Side-chain changes in a minibinder against a Fusobacterium Panacea domain protein

The starting design is a 77-residue minibinder that lays its third and fourth helices against a mostly helical site on the target, an antitoxin SocA-like Panacea domain-containing protein from Fusobacterium. All structures and shifts in binding described here are computed, not measured.

Target sequence: MEKIVDIAKYLSKKYFSEKGELIDEMKLHKITFFIQKESFSRYGEPMFEEDFEGWKLGPVCRAIRKDFEKIQKFKDKVFLEKENIEIVDFIFEKYKDMNSYELSHLTHLEYSWIKSRIGIENGENGNVIISKEDIFLDAKELNS

Starting design: MKEKEKKAKKAYKSNSKISKAKKEYVKKGNEEYEVEAFREIKKIVIKKVKNYDDRYEILIELFKEFLKEVKEAIKKQ

A model of the two together, with the target as the first chain:
Amino acid sequence: MEKIVDIAKYLSKKYFSEKGELIDEMKLHKITFFIQKESFSRYGEPMFEEDFEGWKLGPVCRAIRKDFEKIQKFKDKVFLEKENIEIVDFIFEKYKDMNSYELSHLTHLEYSWIKSRIGIENGENGNVIISKEDIFLDAKELNS
Amino acid sequence: MKEKEKKAKKAYKSNSKISKAKKEYVKKGNEEYEVEAFREIKKIVIKKVKNYDDRYEILIELFKEFLKEVKEAIKKQ
């Protein structure tokens, strides 16, 4: 089980190495959301325990918001398990070139995010937790 | 709301896969039927609604309608 902040630090360093610029916070939230979904898709298990909330502009993890300044400093050594790095790199490659608006739009069509919004008034930011069960259902193909 | 919402709602009401998923959800209660219905609603919305901000608003609205219909059908059992 990884810490989402360690994943975010890994992503931020990788992004800076490849692009020469700091990754924006919205992109971190959306990429880490898709990492969790991919972990459920491949292994039926979460990669990290931290939850996302269904905010207006997509899933948000408060741990990332709280530590965002630290995440961008590249001072800490980060250790991720090899199997988890394979997922993280796969998702990073898939989404690294999408802008935050495109990523937000993709998350707006996820079952798990939509379900967190049902009780929210239009235009409200909301703070309903997106359950891991719903992210797992997002990841699961309902094949006969 | 708009012509786009009316078109999406019409397609929702006539969709046989959504109707079947609703019937199975009422009968069995498994969340997989809720997700199955959601995926069909999503296909309709993407096809009928091109504005990105309108898409998720209409998707929320139709999914709420589905859940309300399931809840009402369970009460009638």

The middle of the interface is hydrophobic, with binder Val35, Phe38, Ile46, Leu59, Ile60 and Phe63 covering target Leu109, Tyr111, Ile114, Ile118 and Leu137. Around it, binder Glu31 and Glu34 pair with target Lys115, while binder Arg39, Lys42 and Lys64 hydrogen bond to the target backbone. Binder Tyr52 rests on target His105, and binder Tyr56 on target His108 and Trp113. Each round is compared with the baseline, the best design so far.

Round 1 makes K42R in helix 3, and predicted affinity is higher. Like the lysine, the arginine lies against target Leu109 and hydrogen bonds to its backbone, but it also forms a salt bridge with target Glu141. Nearby, binder Arg39 trades a hydrogen bond to the backbone of target Lys140 for contact with Glu141. The longer reach of arginine plausibly helps it serve both partners. K42R enters the baseline.

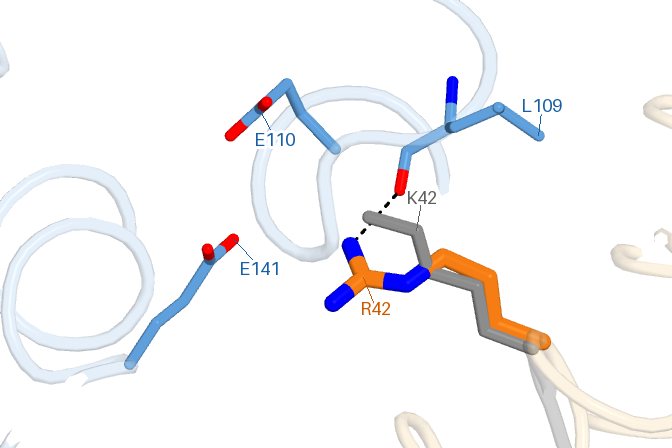
K42R, with the old side chain in gray, the new one in orange, and target Leu109, Glu110 and Glu141 in blue. These views use one predicted model apiece and draw its polar contacts as dashes; the description keeps to bonds found in a majority of the models.

Round 2 combines R39F/Y56E, which is predicted to impair binding severely. Phenylalanine at 39 still touches target Glu141 but cannot replace the arginine's hydrogen bond to the backbone of target Leu137. In helix 4, glutamate at 56 stays against target His108 and Trp113 and hydrogen bonds to the histidine. This round alone cannot divide the loss between the changes, and neither is kept.

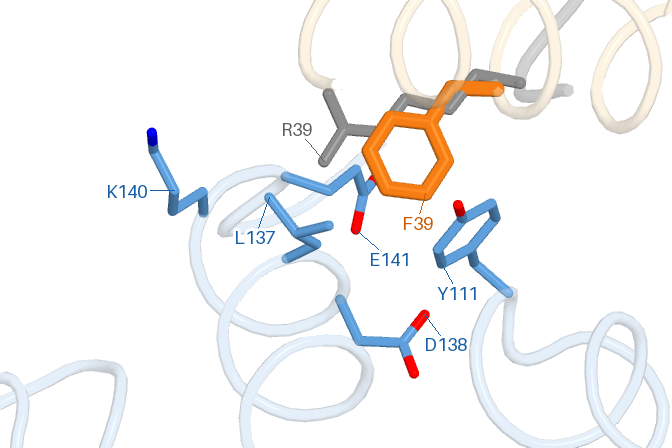
R39F beside target Tyr111, Leu137, Asp138, Lys140 and Glu141.

Round 3 takes Y56E alone. Predicted affinity is lower, so Tyr56 stays. The glutamate again adds a hydrogen bond to target His108, but it puts a small charged group where a broad ring met His108 and Trp113. The new bond probably cannot repay the loss of aromatic packing and the cost of stripping water from a carboxylate.

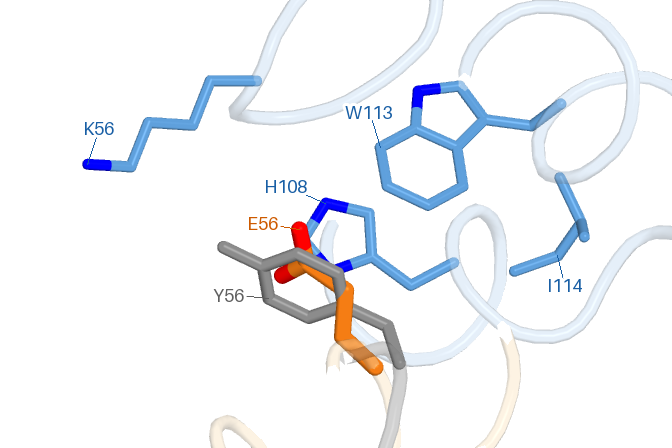
Y56E with target Lys56, His108, Trp113 and Ile114.

Round 4, V35A/Y52P, leaves predicted affinity about the same. Alanine at 35 retains the valine's contact with target Tyr111 but falls short of Leu137, while proline at 52 takes over the tyrosine's contact with target His105. Binder Phe38 now reaches target Leu109, and binder Asp53 hydrogen bonds to His105. Gains and losses may cancel, and the baseline is unchanged.

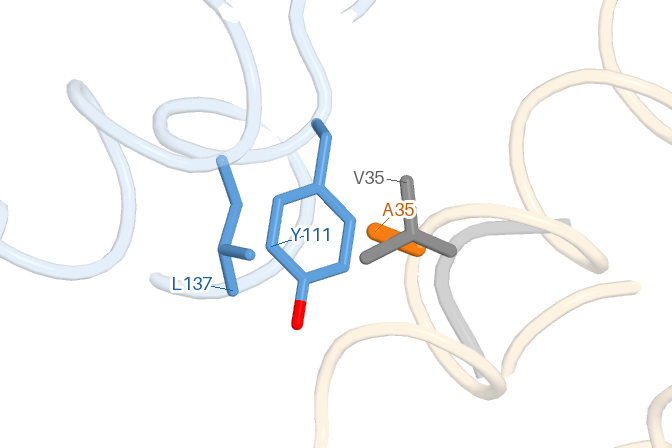
V35A next to target Tyr111 and Leu137.

In round 5, R39F by itself is expected to reduce affinity. The ring touches target Tyr111 and Glu141, and binder Asp53 gains a hydrogen bond to target His105, but the bond to the backbone of target Leu137 is gone. Position 39 seems to need a hydrogen bond donor more than extra nonpolar surface, and the arginine remains. Each change from round 2 is thus unfavorable alone, consistent with their larger joint cost.

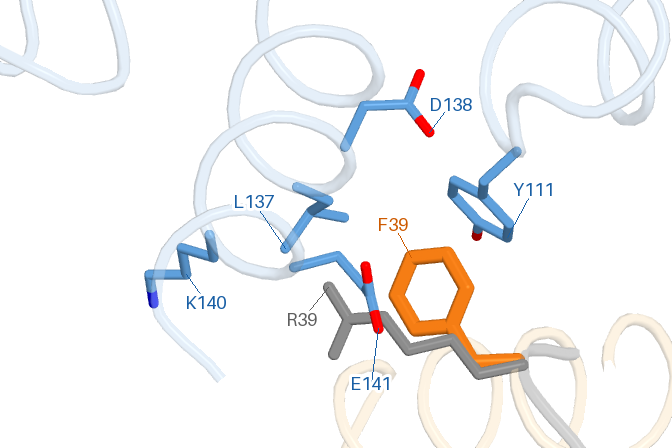
R39F among target Tyr111, Leu137, Asp138, Lys140 and Glu141.

Round 6 tries R42K/Y52N, and predicted affinity is lower. Returning to lysine preserves the contacts with target Leu109 but gives up the salt bridge to Glu141. Asparagine at 52 touches target His105, as the tyrosine does. The missing bridge would agree with round 1, although a contribution from Y52N cannot be excluded. Both changes are dropped.

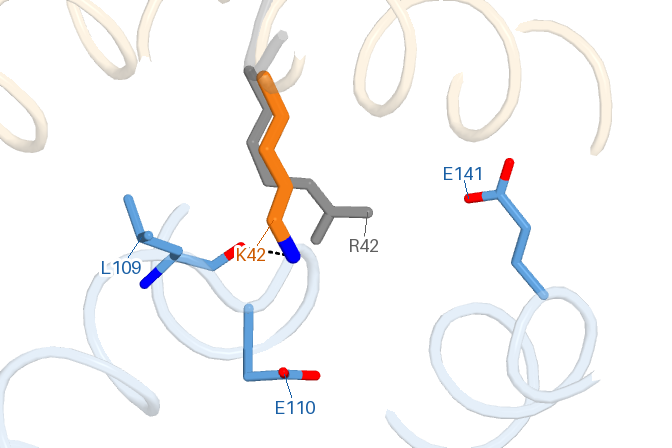
R42K near target Leu109, Glu110 and Glu141.

Round 7 introduces E34L/L59Q, with much lower predicted affinity, and the baseline stands. The variant cannot be placed reliably on the target, so only the old contacts offer clues. Binder Glu34 hydrogen bonds to target Tyr111 and pairs with Lys115, neither of which a leucine side chain can do. Binder Leu59 sits on target Leu109 and Ile114, a greasy patch likely to suit glutamine poorly. Either change could be responsible.

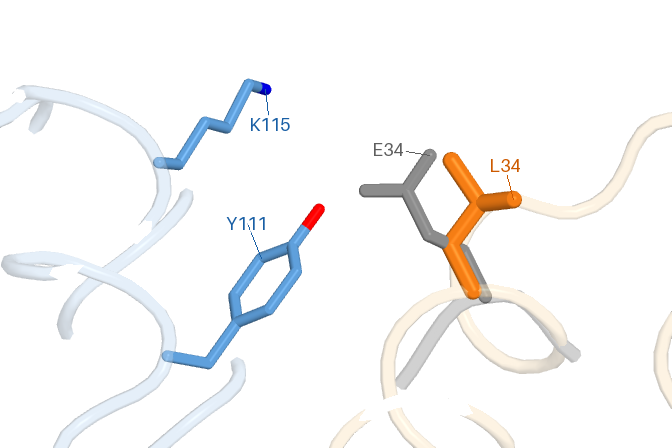
E34L with target Tyr111 and Lys115.

In round 8, R42Y is predicted to impair binding greatly. Tyrosine still leans on target Leu109, but loses both the backbone hydrogen bond and the salt bridge to Glu141. Binder Ile46 also leaves Leu109, and binder Arg39 shifts from target Glu141 toward Lys140 and Leu142. Packing alone appears insufficient at 42, where lysine and arginine both offer a positive charge and a donor. Arg42 is retained.

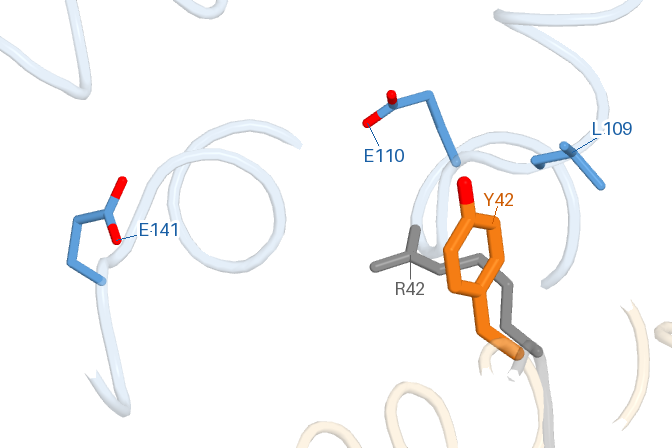
R42Y beside target Leu109, Glu110 and Glu141.

Round 9 pairs D53L/K64L in helix 4 and is expected to reduce affinity sharply. No trustworthy bound arrangement emerges. In the baseline, binder Asp53 only grazes target Tyr101, whereas binder Lys64 lies on target Ile118 and hydrogen bonds to its backbone. Leucine cannot supply that bond, but the old contacts do not explain so large a loss. The pair is discarded.

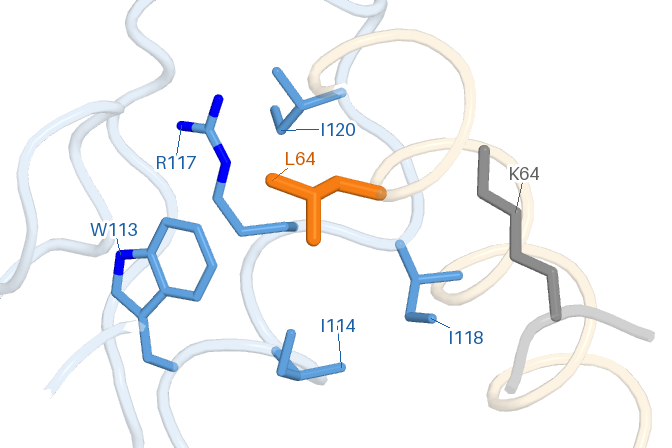
K64L, with the variant laid onto the earlier design's pose, near target Trp113, Ile114, Arg117, Ile118 and Ile120.

Round 10 isolates K64L, and predicted affinity is lower. Leucine maintains contact with target Ile118 without the backbone hydrogen bond, and a new bond from binder Tyr56 to target Asn122 apparently does not compensate. The loss is milder than in round 9, suggesting that D53L adds to the damage there. Lys64 stays.

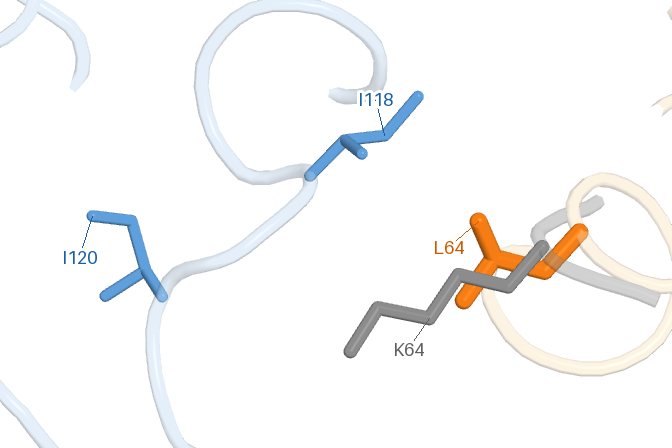
K64L alongside target Ile118 and Ile120.

Round 11 brings together E34L/R42Y. Predicted affinity is far lower, and neither change carries forward. The variant's placement is too uncertain to read new contacts from, but it lacks the side chains that form salt bridges with target Lys115 and Glu141. Since R42Y is already very costly alone, this says little about E34L itself.

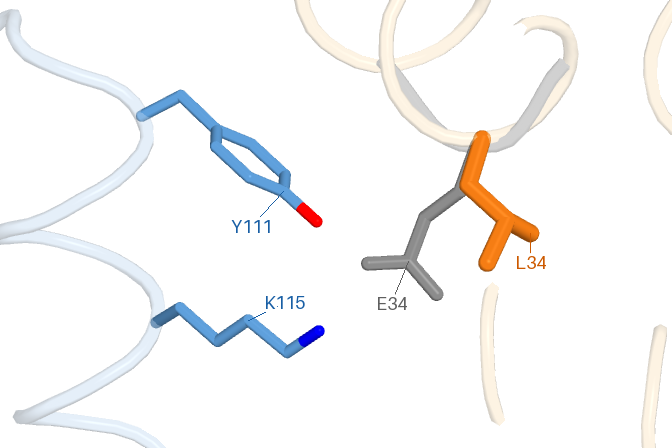
E34L, with the variant overlaid on the earlier design's pose, beside target Tyr111 and Lys115.

Round 12 makes E31K/Y52P, which is predicted to improve binding. In the baseline, binder Glu31 sits near the like charge of target Glu133. Lysine instead forms a salt bridge with target Asp134 and rests on Leu137, though it is close to the positive Lys115. Proline at 52 keeps the contact with target His105, binder Asp53 gains a hydrogen bond to that histidine, and binder Phe63 reaches target Lys115. A better charge match with the acidic patch is a plausible reason, but neither change is tested alone. Both join K42R in the baseline.

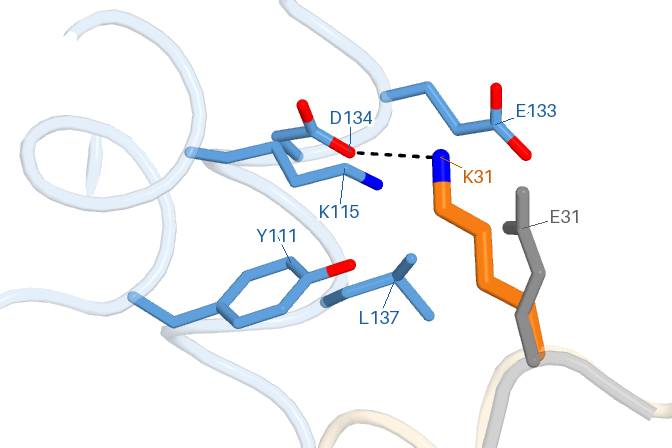
E31K among target Tyr111, Lys115, Glu133, Asp134 and Leu137.

With V35A/R55Q in round 13, predicted affinity is lower. Alanine at 35 still touches target Tyr111 and Leu137, though it has less surface to offer than valine. Binder Arg55 only brushes target Leu109, and its replacement hydrogen bonds to target His105. Meanwhile binder Asp53 loses its own bond to His105, and binder Ile60 parts from target Arg117. The new bond may therefore be a mere exchange, accompanied by thinner packing. Both changes are set aside.

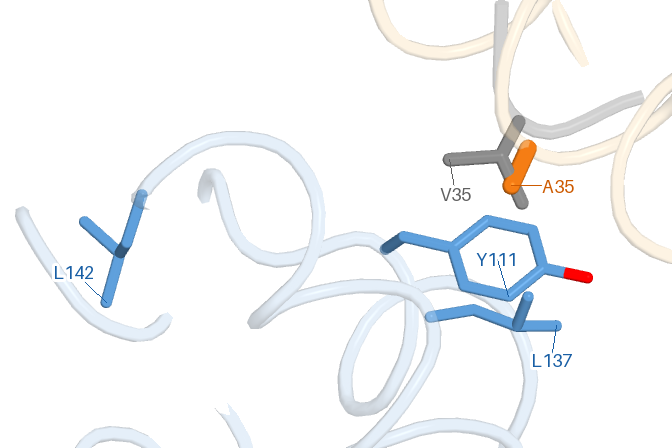
V35A with target Tyr111, Leu137 and Leu142.

Round 14 tests E34D/L59I, which is expected to reduce affinity. Aspartate at 34 reproduces the glutamate's contacts with target Tyr111 and Lys115. Isoleucine at 59 holds target Ile114 but loses Leu109, as does binder Ile46, and binder Phe63 comes away from Lys115. This points toward looser hydrophobic packing, although the shorter acid may share the blame. The baseline keeps Glu34 and Leu59.

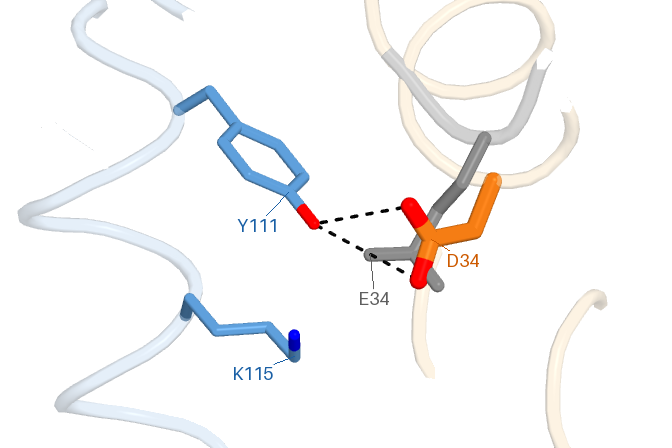
E34D next to target Tyr111 and Lys115.

In round 15, V35M/I60R is predicted to impair binding by a wide margin. Methionine at 35 touches target Tyr111 but misses Leu137. Arginine at 60 stays on target Arg117 and adds hydrogen bonds to the backbone of Arg117 and Ile120, but gives up Ile114, which binder Tyr56 now contacts. The added bonds seem a poor substitute for the fit of compact branched residues, though the two effects cannot be separated. Neither change is adopted.

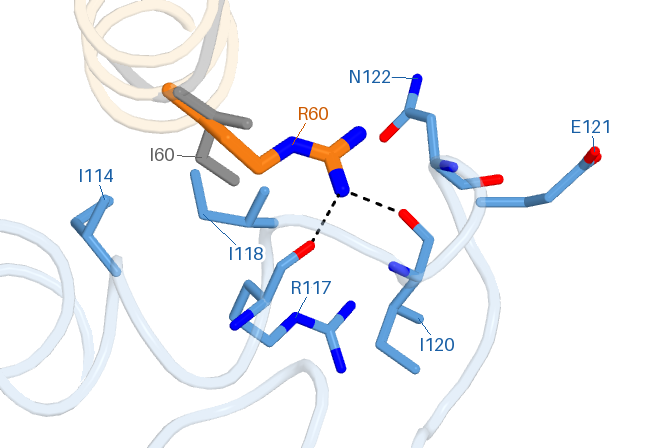
I60R near target Ile114, Arg117, Ile118 and Ile120.

Round 16 makes K31W, and predicted affinity is lower. Tryptophan merely skims target Lys115, forfeiting the lysine's salt bridge to Asp134 and its contact with Leu137. Binder Phe63 also loses touch with Lys115. This supports the idea that lysine contributes something of its own, beyond removing a negative charge, and Lys31 is kept.

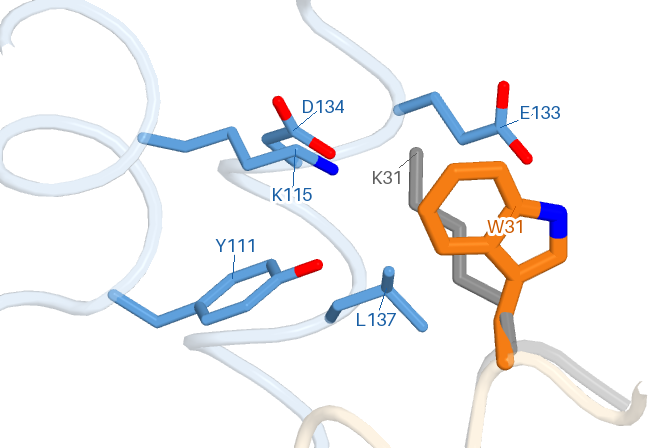
K31W beside target Tyr111, Lys115, Glu133, Asp134 and Leu137.

The best design overall is that of round 12, carrying E31K/K42R/Y52P. Its predicted affinity is higher than that of the starting design, and its interface is modelled with confidence.

Final design: MKEKEKKAKKAYKSNSKISKAKKEYVKKGNKEYEVEAFREIRKIVIKKVKNPDDRYEILIELFKEFLKEVKEAIKKQ

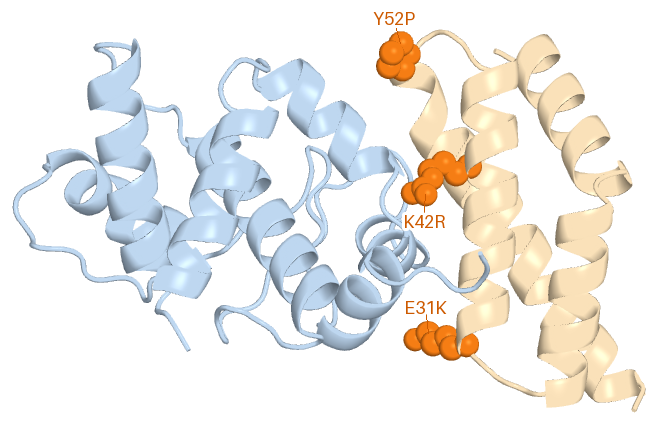
The final complex, with the target in pale blue, the binder in pale orange and the side chains of E31K/K42R/Y52P as orange spheres.

Against this target, the predictions favor a close-fitting hydrophobic center over target Leu109, Tyr111, Ile114, Ile118 and Leu137. Binder Phe38, Ile46 and Phe63 contribute to it but are never varied. Val35, Leu59 and Ile60 appear best left as they are, as does Glu34 facing target Tyr111 and Lys115, though that evidence comes from paired changes. An aromatic ring is preferred to an acid at binder position 56, while position 52 accommodates proline.

Around that center, the predictions favor long, positive side chains on the binder: lysine at 31 near target Asp134, arginine at 39 and 42 where the target backbone offers hydrogen bond partners, and lysine at 64 on target Ile118. The final model shows neither the Arg42 salt bridge nor the Lys64 hydrogen bond, so these residue preferences are firmer than any single bond proposed to explain them. The changes to avoid are replacing these charged residues with aromatic or aliphatic ones, and giving up central packing for an extra hydrogen bond.